# Mutating a minibinder against an Enterobacter universal stress protein

The target was the universal stress protein of Enterobacter sp. SLBN-59.

Target sequence: MTKKILIPVDINNELLVKKLIKFVAYEEMNEDVEFHFVTVVPYFSQYDELSGSWSKQSKRYKHNKAEKKLREIVEIFSLPEDKCNYHIKEGKPKDEILACIKSLNVDLAMIPSSFPDISTYFFGSTALAVVRHAKCTVFVVR

Starting binder: MDIEVRIIKLKNDDGKDVYVLVIKVDGQEFIFADHKKEGNVEVLERLIRRFVPAVFSEEIVDEIIEKLKEL

Structure prediction before any mutation:
């Protein structure tokens, strides 16, 4: 049975996923896996939608730019293309990641966290929401 | 090598306990949660043996598991 692994990627903090390199390689080497890379972008402005007849094309351009950046970041994992799936979502990261876990029937969420080392008990707000609410195995690397 | 193992209890929005395994090895943290099985040592041992060998030797993995069993 192919294992579905979700990896949220912040395209504005591309170094975070480096923490997962050895874990991703280990999973790919030892399991039949399907990787799902998800980035969440903010909602497009309502003023952008109302400002002209080109609002649908502008949304597609921003979506395509985000996907291009996501694919560039994911290249660090050196994975076969047929094992990689890319998802661009609009909204709040914690909400969209949890929705993906449910809709894709994710088996494992791998989350890199950069939360400041003020305390060993704190997660980033996205990682905390996933740890508290996800209906799958969650693995966080700090 | 400094190895620390802890279990943290969090609350979800329903007020239900969520048990979180925290492993720290030389300053790097690995955190596991699985809502389906809470506090079950066998499940937590299996998660450790599944993921920690990606970065650490079998001897270190065994030490982590021994520390888990001491909790």
């Amino acid at each position: 049975m192919t294992k579905k692994i979700l990896i949220p990627v912040d395209i504005n903090n591309e170094l975070l996923v480096k923490k997962l390199i050895k874990f991703v390689a280990y999973e790919e080497m030892n399991e039949d896996v399907e990787f799902h890379f998800v980035t969440v972008v903010p909602y497009f402005s309502q003023y952008d939608e109302l400002s002209g007849s080109w609002s649908k094309q502008s949304k597609r351009y921003k979506h395509n730019k985000a996907e291009k950046k996501l694919r560039e970041i994911v290249e660090i994992f050196s994975l076969p293309e047929d094992k990689c799936n890319y998802h661009i979502k609009e909204g709040k990261p914690k909400d969209e990641i949890l929705a993906c876990i449910k809709s894709l029937n994710v088996d494992l969420a791998m989350i890199p966290s950069s939360f400041p080392d003020i305390s060993t008990y704190f997660f980033g707000s996205t990682a905390l929401a996933v740890v508290r609410h996800a209906k799958c195995t969650v693995f966080v690397v700090r | 090598m400094d190895i620390e193992v802890r279990i943290i209890k969090l609350k979800n929005d329903d007020g239900k306990d969520v048990y979180v395994l925290v492993i720290k090895v030389d300053g790097q943290e690995f955190i596991f949660a699985d809502h389906k099985k809470e506090g079950n040592v066998e499940v937590l041992e299996r998660l450790i043996r599944r993921f920690v060998p990606a970065v650490f030797s079998e001897e270190i993995v065994d030490e982590i598991i021994e520390k888990l069993k001491e909790l």

All structures and binding outcomes here were computed, not measured.

## The strands and their neighbors

Arg6Thr+Asp34Tyr was disfavored by the calculation relative to the starting binder, which remained the parent. In the binder's first strand, Arg6 had rested against target Tyr121, while loop residue Asp34 had hydrogen-bonded to target Thr137. Neither replacement held a steady contact, and a new salt bridge from binder Asp14 to target Lys135 apparently did not compensate.

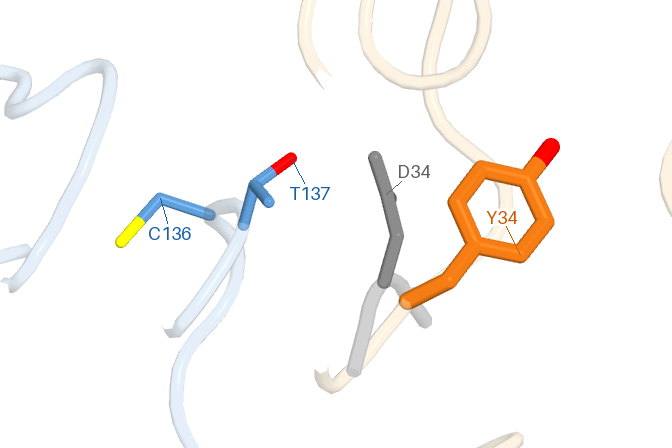
Asp34Tyr beside target Cys136 and Thr137, with the old side chain gray, the new one orange and target residues blue. These views use one predicted model apiece and draw its polar contacts as dashes; only those that persist from model to model count as bonds in the text.

Glu29Trp+Arg50Asn was a poorer predicted binder and was dropped. On the binder's third strand, Trp29 kept the backbone hydrogen bonding to target Arg142 but could not form glutamate's salt bridge. In the binder's helix, Asn50 gave up arginine's salt bridges to target Glu27 and Glu31. Either loss of charge pairing could have been responsible.

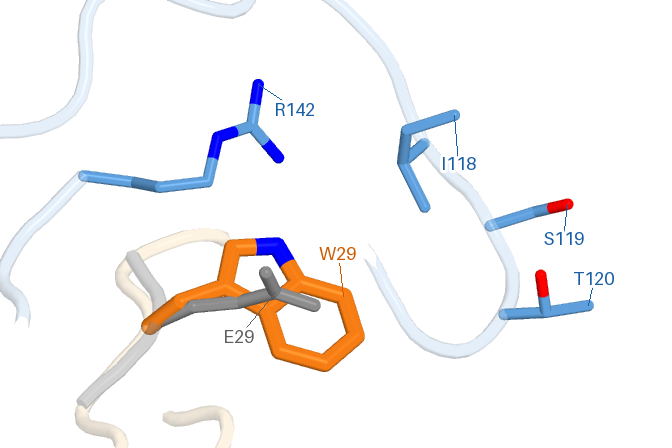
Glu29Trp with target Ile118, Ser119, Thr120 and Arg142.

Arg6Tyr+Phe32Tyr was predicted to be harmful, so the parent stayed. Tyr6 lost the contact with target Tyr121. Tyr32, on the third strand, lay against target Phe139 as phenylalanine had, though its added hydroxyl may have suited that nonpolar neighbor less well.

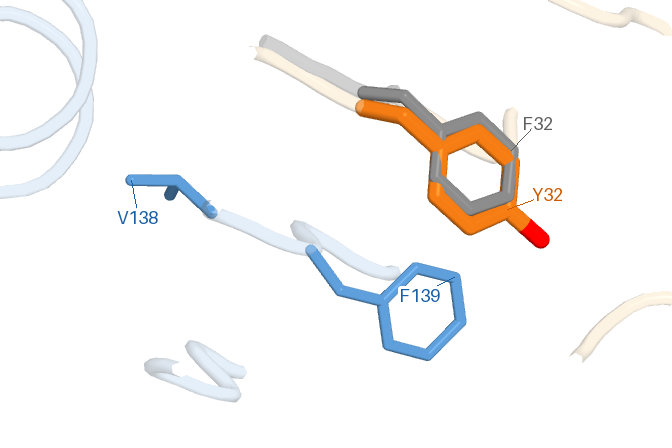
Phe32Tyr next to target Val138 and Phe139.

Phe30Glu+Arg50Ile was strongly disfavored and was discarded. The calculation found no reliable placement for this mutant. Third-strand Phe30 had packed against target Phe23 and Phe139, where a carboxylate would probably be costly to bury. Isoleucine also removed the charge with which Arg50 had paired with the target's glutamates.

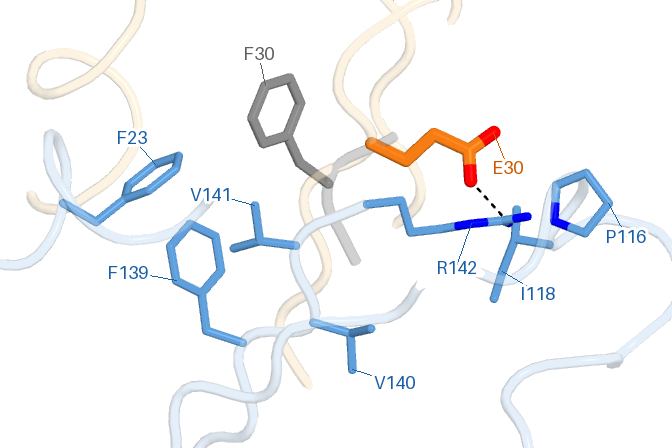
Phe30Glu with target residues including Phe23, Phe139 and Val141.

Asp34Glu+Phe51Tyr was predicted to be harmless, but offered no gain and was not kept. The longer Glu34 still hydrogen-bonded to target Thr137. In the helix, Tyr51 retained phenylalanine's packing against target Glu27 and Leu108 and added a hydrogen bond to target Lys3. Both conservative mutations thus preserved the existing contacts.

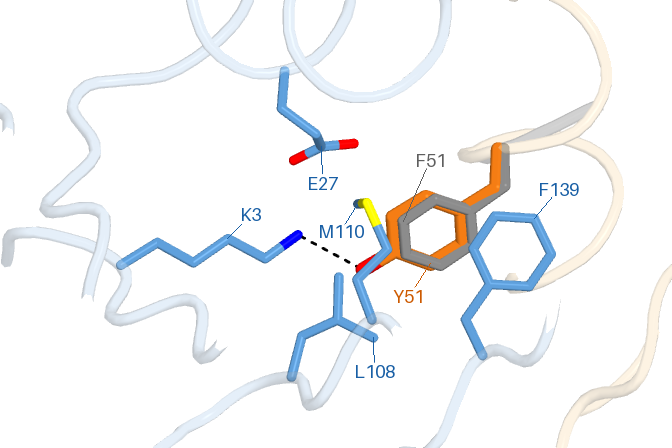
Phe51Tyr among target Lys3, Glu27, Leu108 and Phe139.

Asn12Glu+Phe32Tyr was a much poorer predicted binder and was set aside. First-strand Asn12 had only brushed target Arg132 and His133, and Phe32 had lain against target Phe139. The mutant had no dependable modelled complex, so contacts could not explain the drop. Tyr32 had now appeared in two disfavored mutants, though never alone.

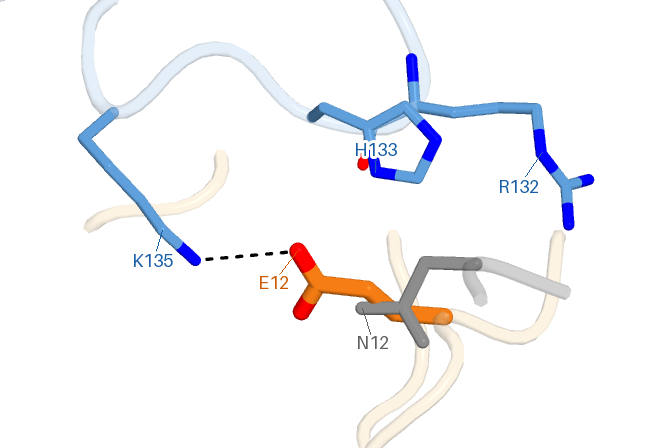
Asn12Glu near target Arg132, His133 and Lys135.

Phe30Tyr+Lys36Arg was strongly favored by the calculation and became the parent. Tyr30 kept the aromatic packing with target Phe23 and Phe139 and also reached target Val141. In the loop after the third strand, Lys36 had hardly met target Lys135, whereas Arg36 lay against both Lys135 and Cys136. Binder Phe51 also gained contact with target Thr137. Broader packing plausibly explained the gain, which could not be assigned to either mutation alone.

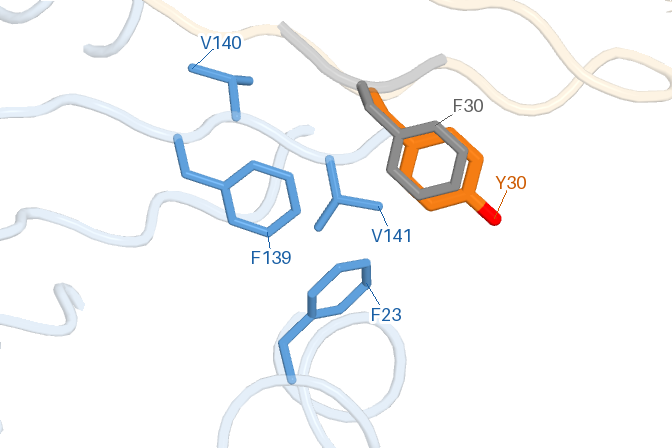
Phe30Tyr with target Phe23, Phe139, Val140 and Val141.

## The helix and loops around the paired strand

Glu29Lys+Phe51Gly was predicted to be very harmful and was not carried forward. No trustworthy complex emerged. Lys29 put a positive charge where glutamate had formed a salt bridge with target Arg142. Gly51 removed the ring that had covered target Leu108 and Thr137, and glycine also tends to destabilize helices.

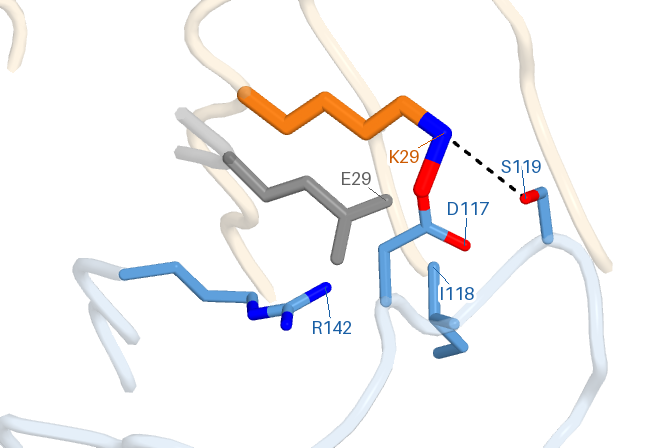
Glu29Lys beside target Asp117, Ile118, Ser119 and Arg142.

The calculation strongly disfavored Lys11Asp+Leu47Asn, leaving the parent in place. First-strand Asp11 kept the backbone hydrogen bond to target Arg132 and added a salt bridge to it. Asn47, like leucine, only grazed target Thr137. Elsewhere, binder His35 lost its contacts with target Ala134, and Arg50 lost its salt bridge to target Glu31. The direct contacts explained little, but a polar residue at helix position 47 may have unsettled the binder's own packing.

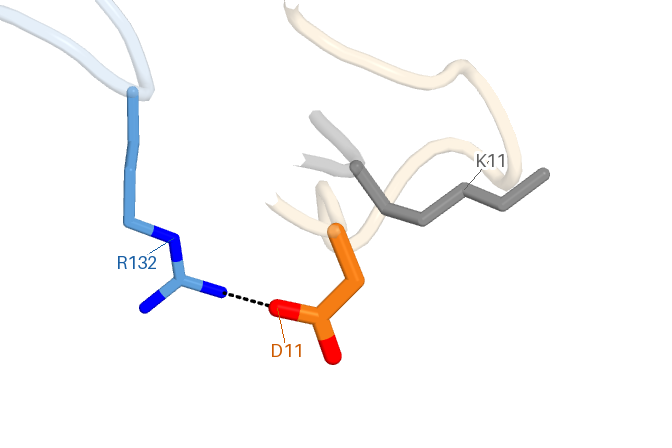
Lys11Asp next to target Arg132.

His35Gly+Phe51Leu was a poorer predicted binder and was also dropped. Loop residue His35 had packed along target His133, Ala134 and Lys135 and hydrogen-bonded to the Ala134 backbone, while glycine made only glancing contact. Leu51 kept target Leu108 and exchanged Thr137 for Glu27 and Phe139. Either the missing histidine or the missing phenyl ring could have mattered.

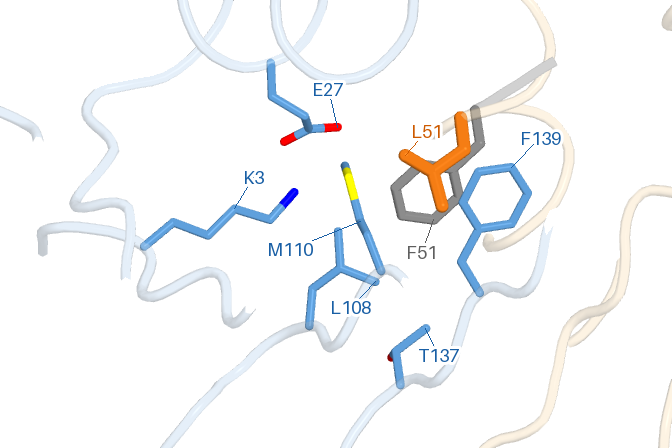
Phe51Leu with target Glu27, Leu108, Thr137 and Phe139.

Arg36His+Arg50Tyr was predicted to be very harmful, and the parent was retained. The shorter His36 lost target Cys136 and scarcely reached Lys135. Tyr50 hydrogen-bonded to target Lys3, Glu27 and Glu31 and removed a positive charge from near Lys3, but it gave up the salt bridges to both glutamates. The new hydrogen bonds did not rescue the pair.

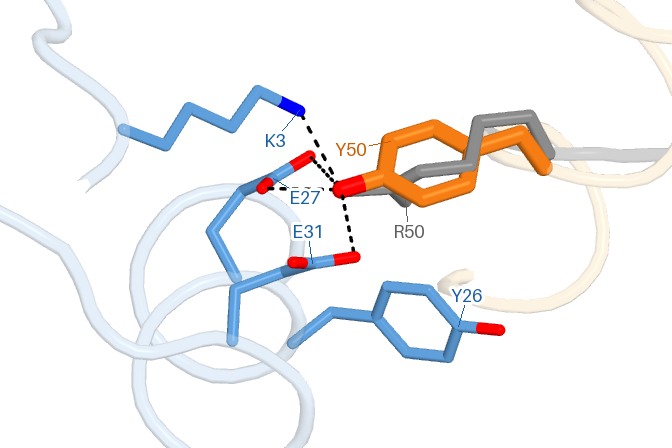
Arg50Tyr among target Lys3, Tyr26, Glu27 and Glu31.

His35Gly+Val52Leu was favored and became the new parent. Gly35 again shed histidine's contacts, while Leu52 in the helix lightly touched target Phe23, which valine had not steadily reached. Binder Leu10 gained packing on target Arg132, and Val20 on target Phe123 and Val131, although Arg50 lost target Glu31. The binder may have settled differently against the target. Since the previous Gly35 mutant came from the same parent, the better outcome pointed to keeping Phe51, adding Leu52, or both.

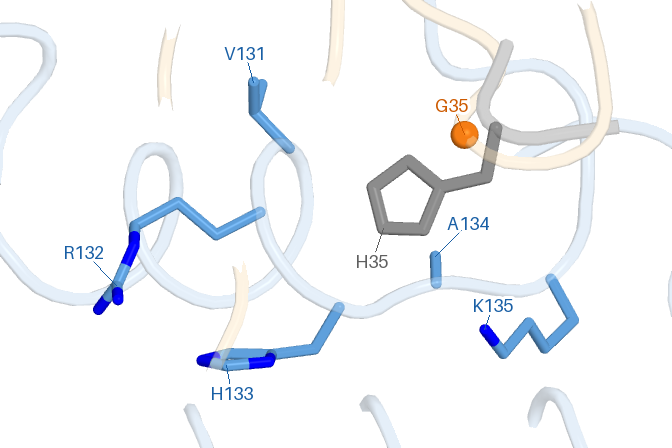
His35Gly beside the target stretch from Val131 to Lys135.

## The Arg132 and Tyr121 side

Leu10Phe+Leu52Ile was disfavored and was not adopted. First-strand Phe10 added target Val131 to leucine's contact with Arg132, and Ile52 no longer reached target Phe23. Binder Lys11 lost its backbone hydrogen bond to target Arg132, and Asp13 lost its salt bridge to the same residue. New polar contacts formed with target His133, Lys135 and Cys136, suggesting that the larger ring had shifted this region rather than filled a gap.

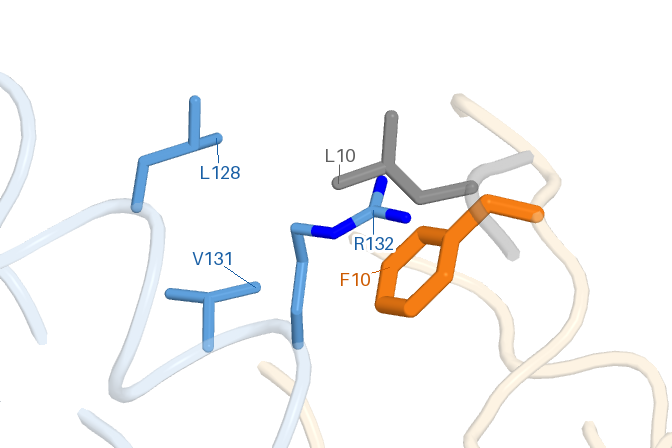
Leu10Phe with target Leu128, Val131 and Arg132.

Arg6Tyr+Asp13Tyr made no appreciable difference to predicted binding, so the parent stood. Tyr6 left target Tyr121 and only skimmed Thr120. In the loop, Tyr13 gave up the salt bridge to target Arg132 but kept its packing on His133 and gained a backbone hydrogen bond to it. The tolerance of Tyr6 here, albeit in a different parent, cast further suspicion on Tyr32 in the earlier pairing.

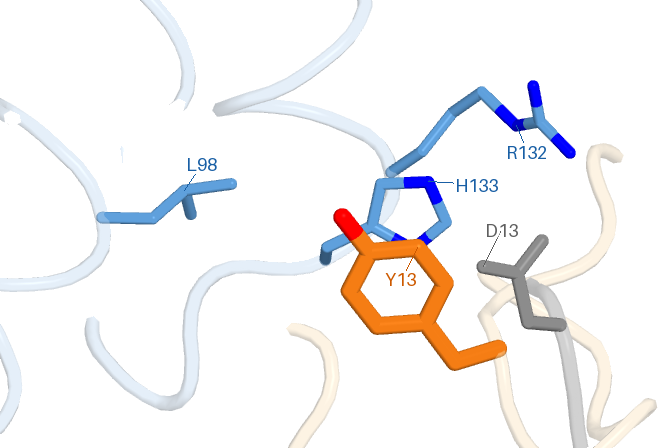
Asp13Tyr near target Leu98, Arg132 and His133.

Ile8Phe+Val22Phe was neutral in the calculation and was not kept. First-strand Ile8 had been at the margin of target Tyr121, and second-strand Val22 had no steady target contact. Neither ring found a lasting partner, and binder Val20 lost target Phe123 and Val131. The added bulk brought no predicted benefit.

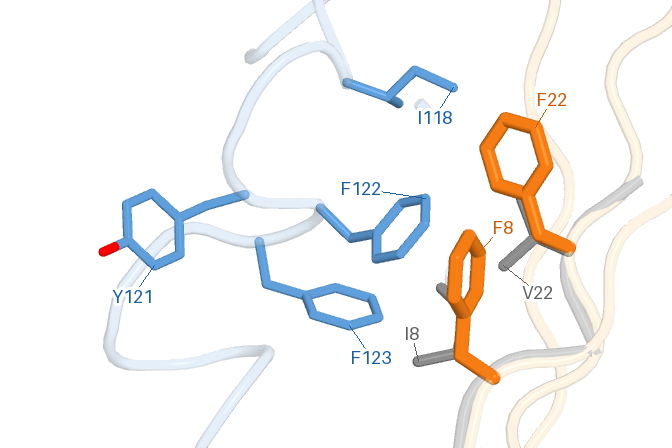
Ile8Phe and Val22Phe with target Ile118, Tyr121, Phe122 and Phe123.

## The helix face and the strand's flanks

Arg50Gln+Ala54Ile was predicted to be harmless, without displacing the parent. Gln50 lost the salt bridge to target Glu27 but also removed the like charge near target Lys3. In the helix, Ile54 added target Lys22 to alanine's contacts with Phe23 and Tyr26. Gains and losses may have cancelled, or Arg50 may have mattered less than earlier mutants had suggested.

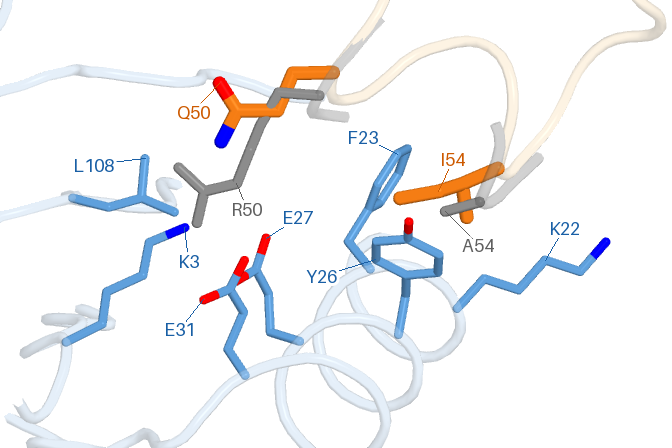
Arg50Gln and Ala54Ile with target Lys3, Lys22, Phe23, Tyr26 and Glu27.

Gln28Phe+Ala33Leu was a much poorer predicted binder and was discarded. On the third strand, Phe28 lost glutamine's hydrogen bond to the backbone of target Arg142. Leu33 kept its backbone pairing with target Val138 and added packing on Val131 and Val138. However, binder Leu10, Lys11 and Asp13 all lost their contacts with target Arg132, despite new polar contacts elsewhere. Leucine may have crowded a space that suited alanine.

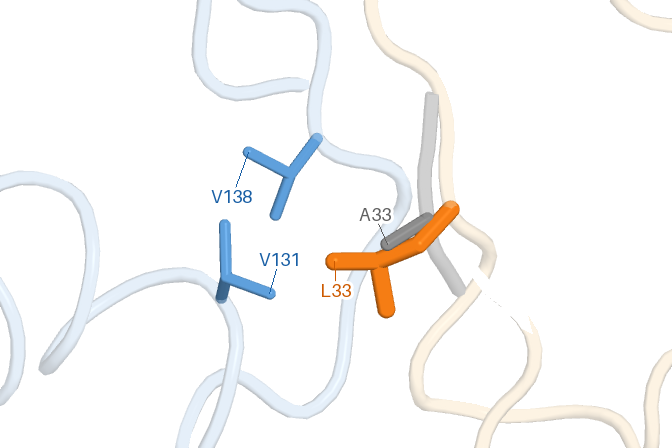
Ala33Leu against target Val131 and Val138.

Arg36Asp+Pro53Val left predicted binding about level and was not taken forward. Asp36 lost arginine's packing on target Lys135 and Cys136, while Val53 in the helix touched target Tyr26 as proline had. Binder Asp34 lost target Thr137, but Leu47 packed there instead, and Lys37 hydrogen-bonded to the backbone of target Ala134. The loop seemed able to trade contacts, so Arg36 was not essential in this setting.

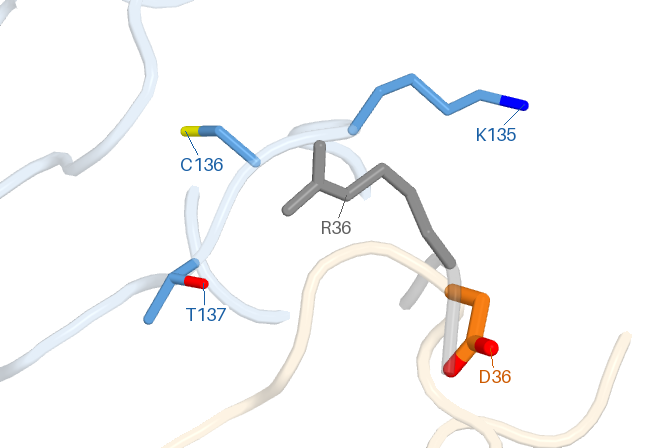
Arg36Asp beside target Lys135, Cys136 and Thr137.

## What the predictions favored

The best design carried Phe30Tyr+His35Gly+Lys36Arg+Val52Leu. It was a far better predicted binder than the start, with a confidently modelled interface.

Final binder: MDIEVRIIKLKNDDGKDVYVLVIKVDGQEYIFADGRKEGNVEVLERLIRRFLPAVFSEEIVDEIIEKLKEL

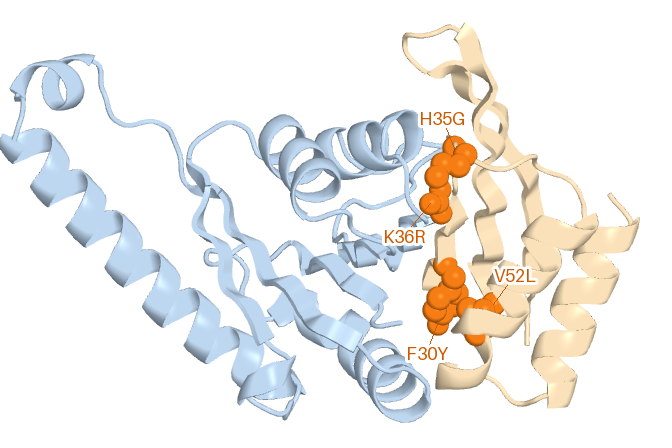
The whole final complex, with the target pale blue, the binder pale orange and side chains that differ from the start as orange spheres.

The interface rested on the binder's third strand, where Glu29, Ile31 and Ala33 paired through their backbones with target Arg142, Val140 and Val138. Along it, the predictions favored an acid at 29 for target Arg142 and an aromatic ring at 30 for target Phe23, Phe139 and Val141. The best design also kept hydrophobic Ile31 against target Phe123, Phe32 against target Phe139, a small residue at 33 and polar Gln28. Because mutations always came in pairs, these individual preferences remained inferences.

In the binder's helix, the predictions favored an aromatic residue at 51 over target Leu108, leucine at 52, and nonpolar residues at 53 to 55 against target Lys22, Phe23 and Tyr26. Position 50 accepted arginine or glutamine. On the other flank, both mutants that lost the Lys11 backbone hydrogen bond to target Arg132 were disfavored, whereas the Asp13 salt bridge was dispensable. Binder positions 6, 8, 13, 22 and 36 each tolerated a substantial change.

The changes to avoid, by these predictions, were loss of the acid at 29, charge at 30, a hydroxyl at 32, extra bulk at 10 or 33, a polar residue at 47 and loss of the ring at 51. Extra salt bridges or hydrogen bonds did not by themselves make a better predicted binder. The favored mutants extended the packing while preserving the strand pairing and its aromatic contacts.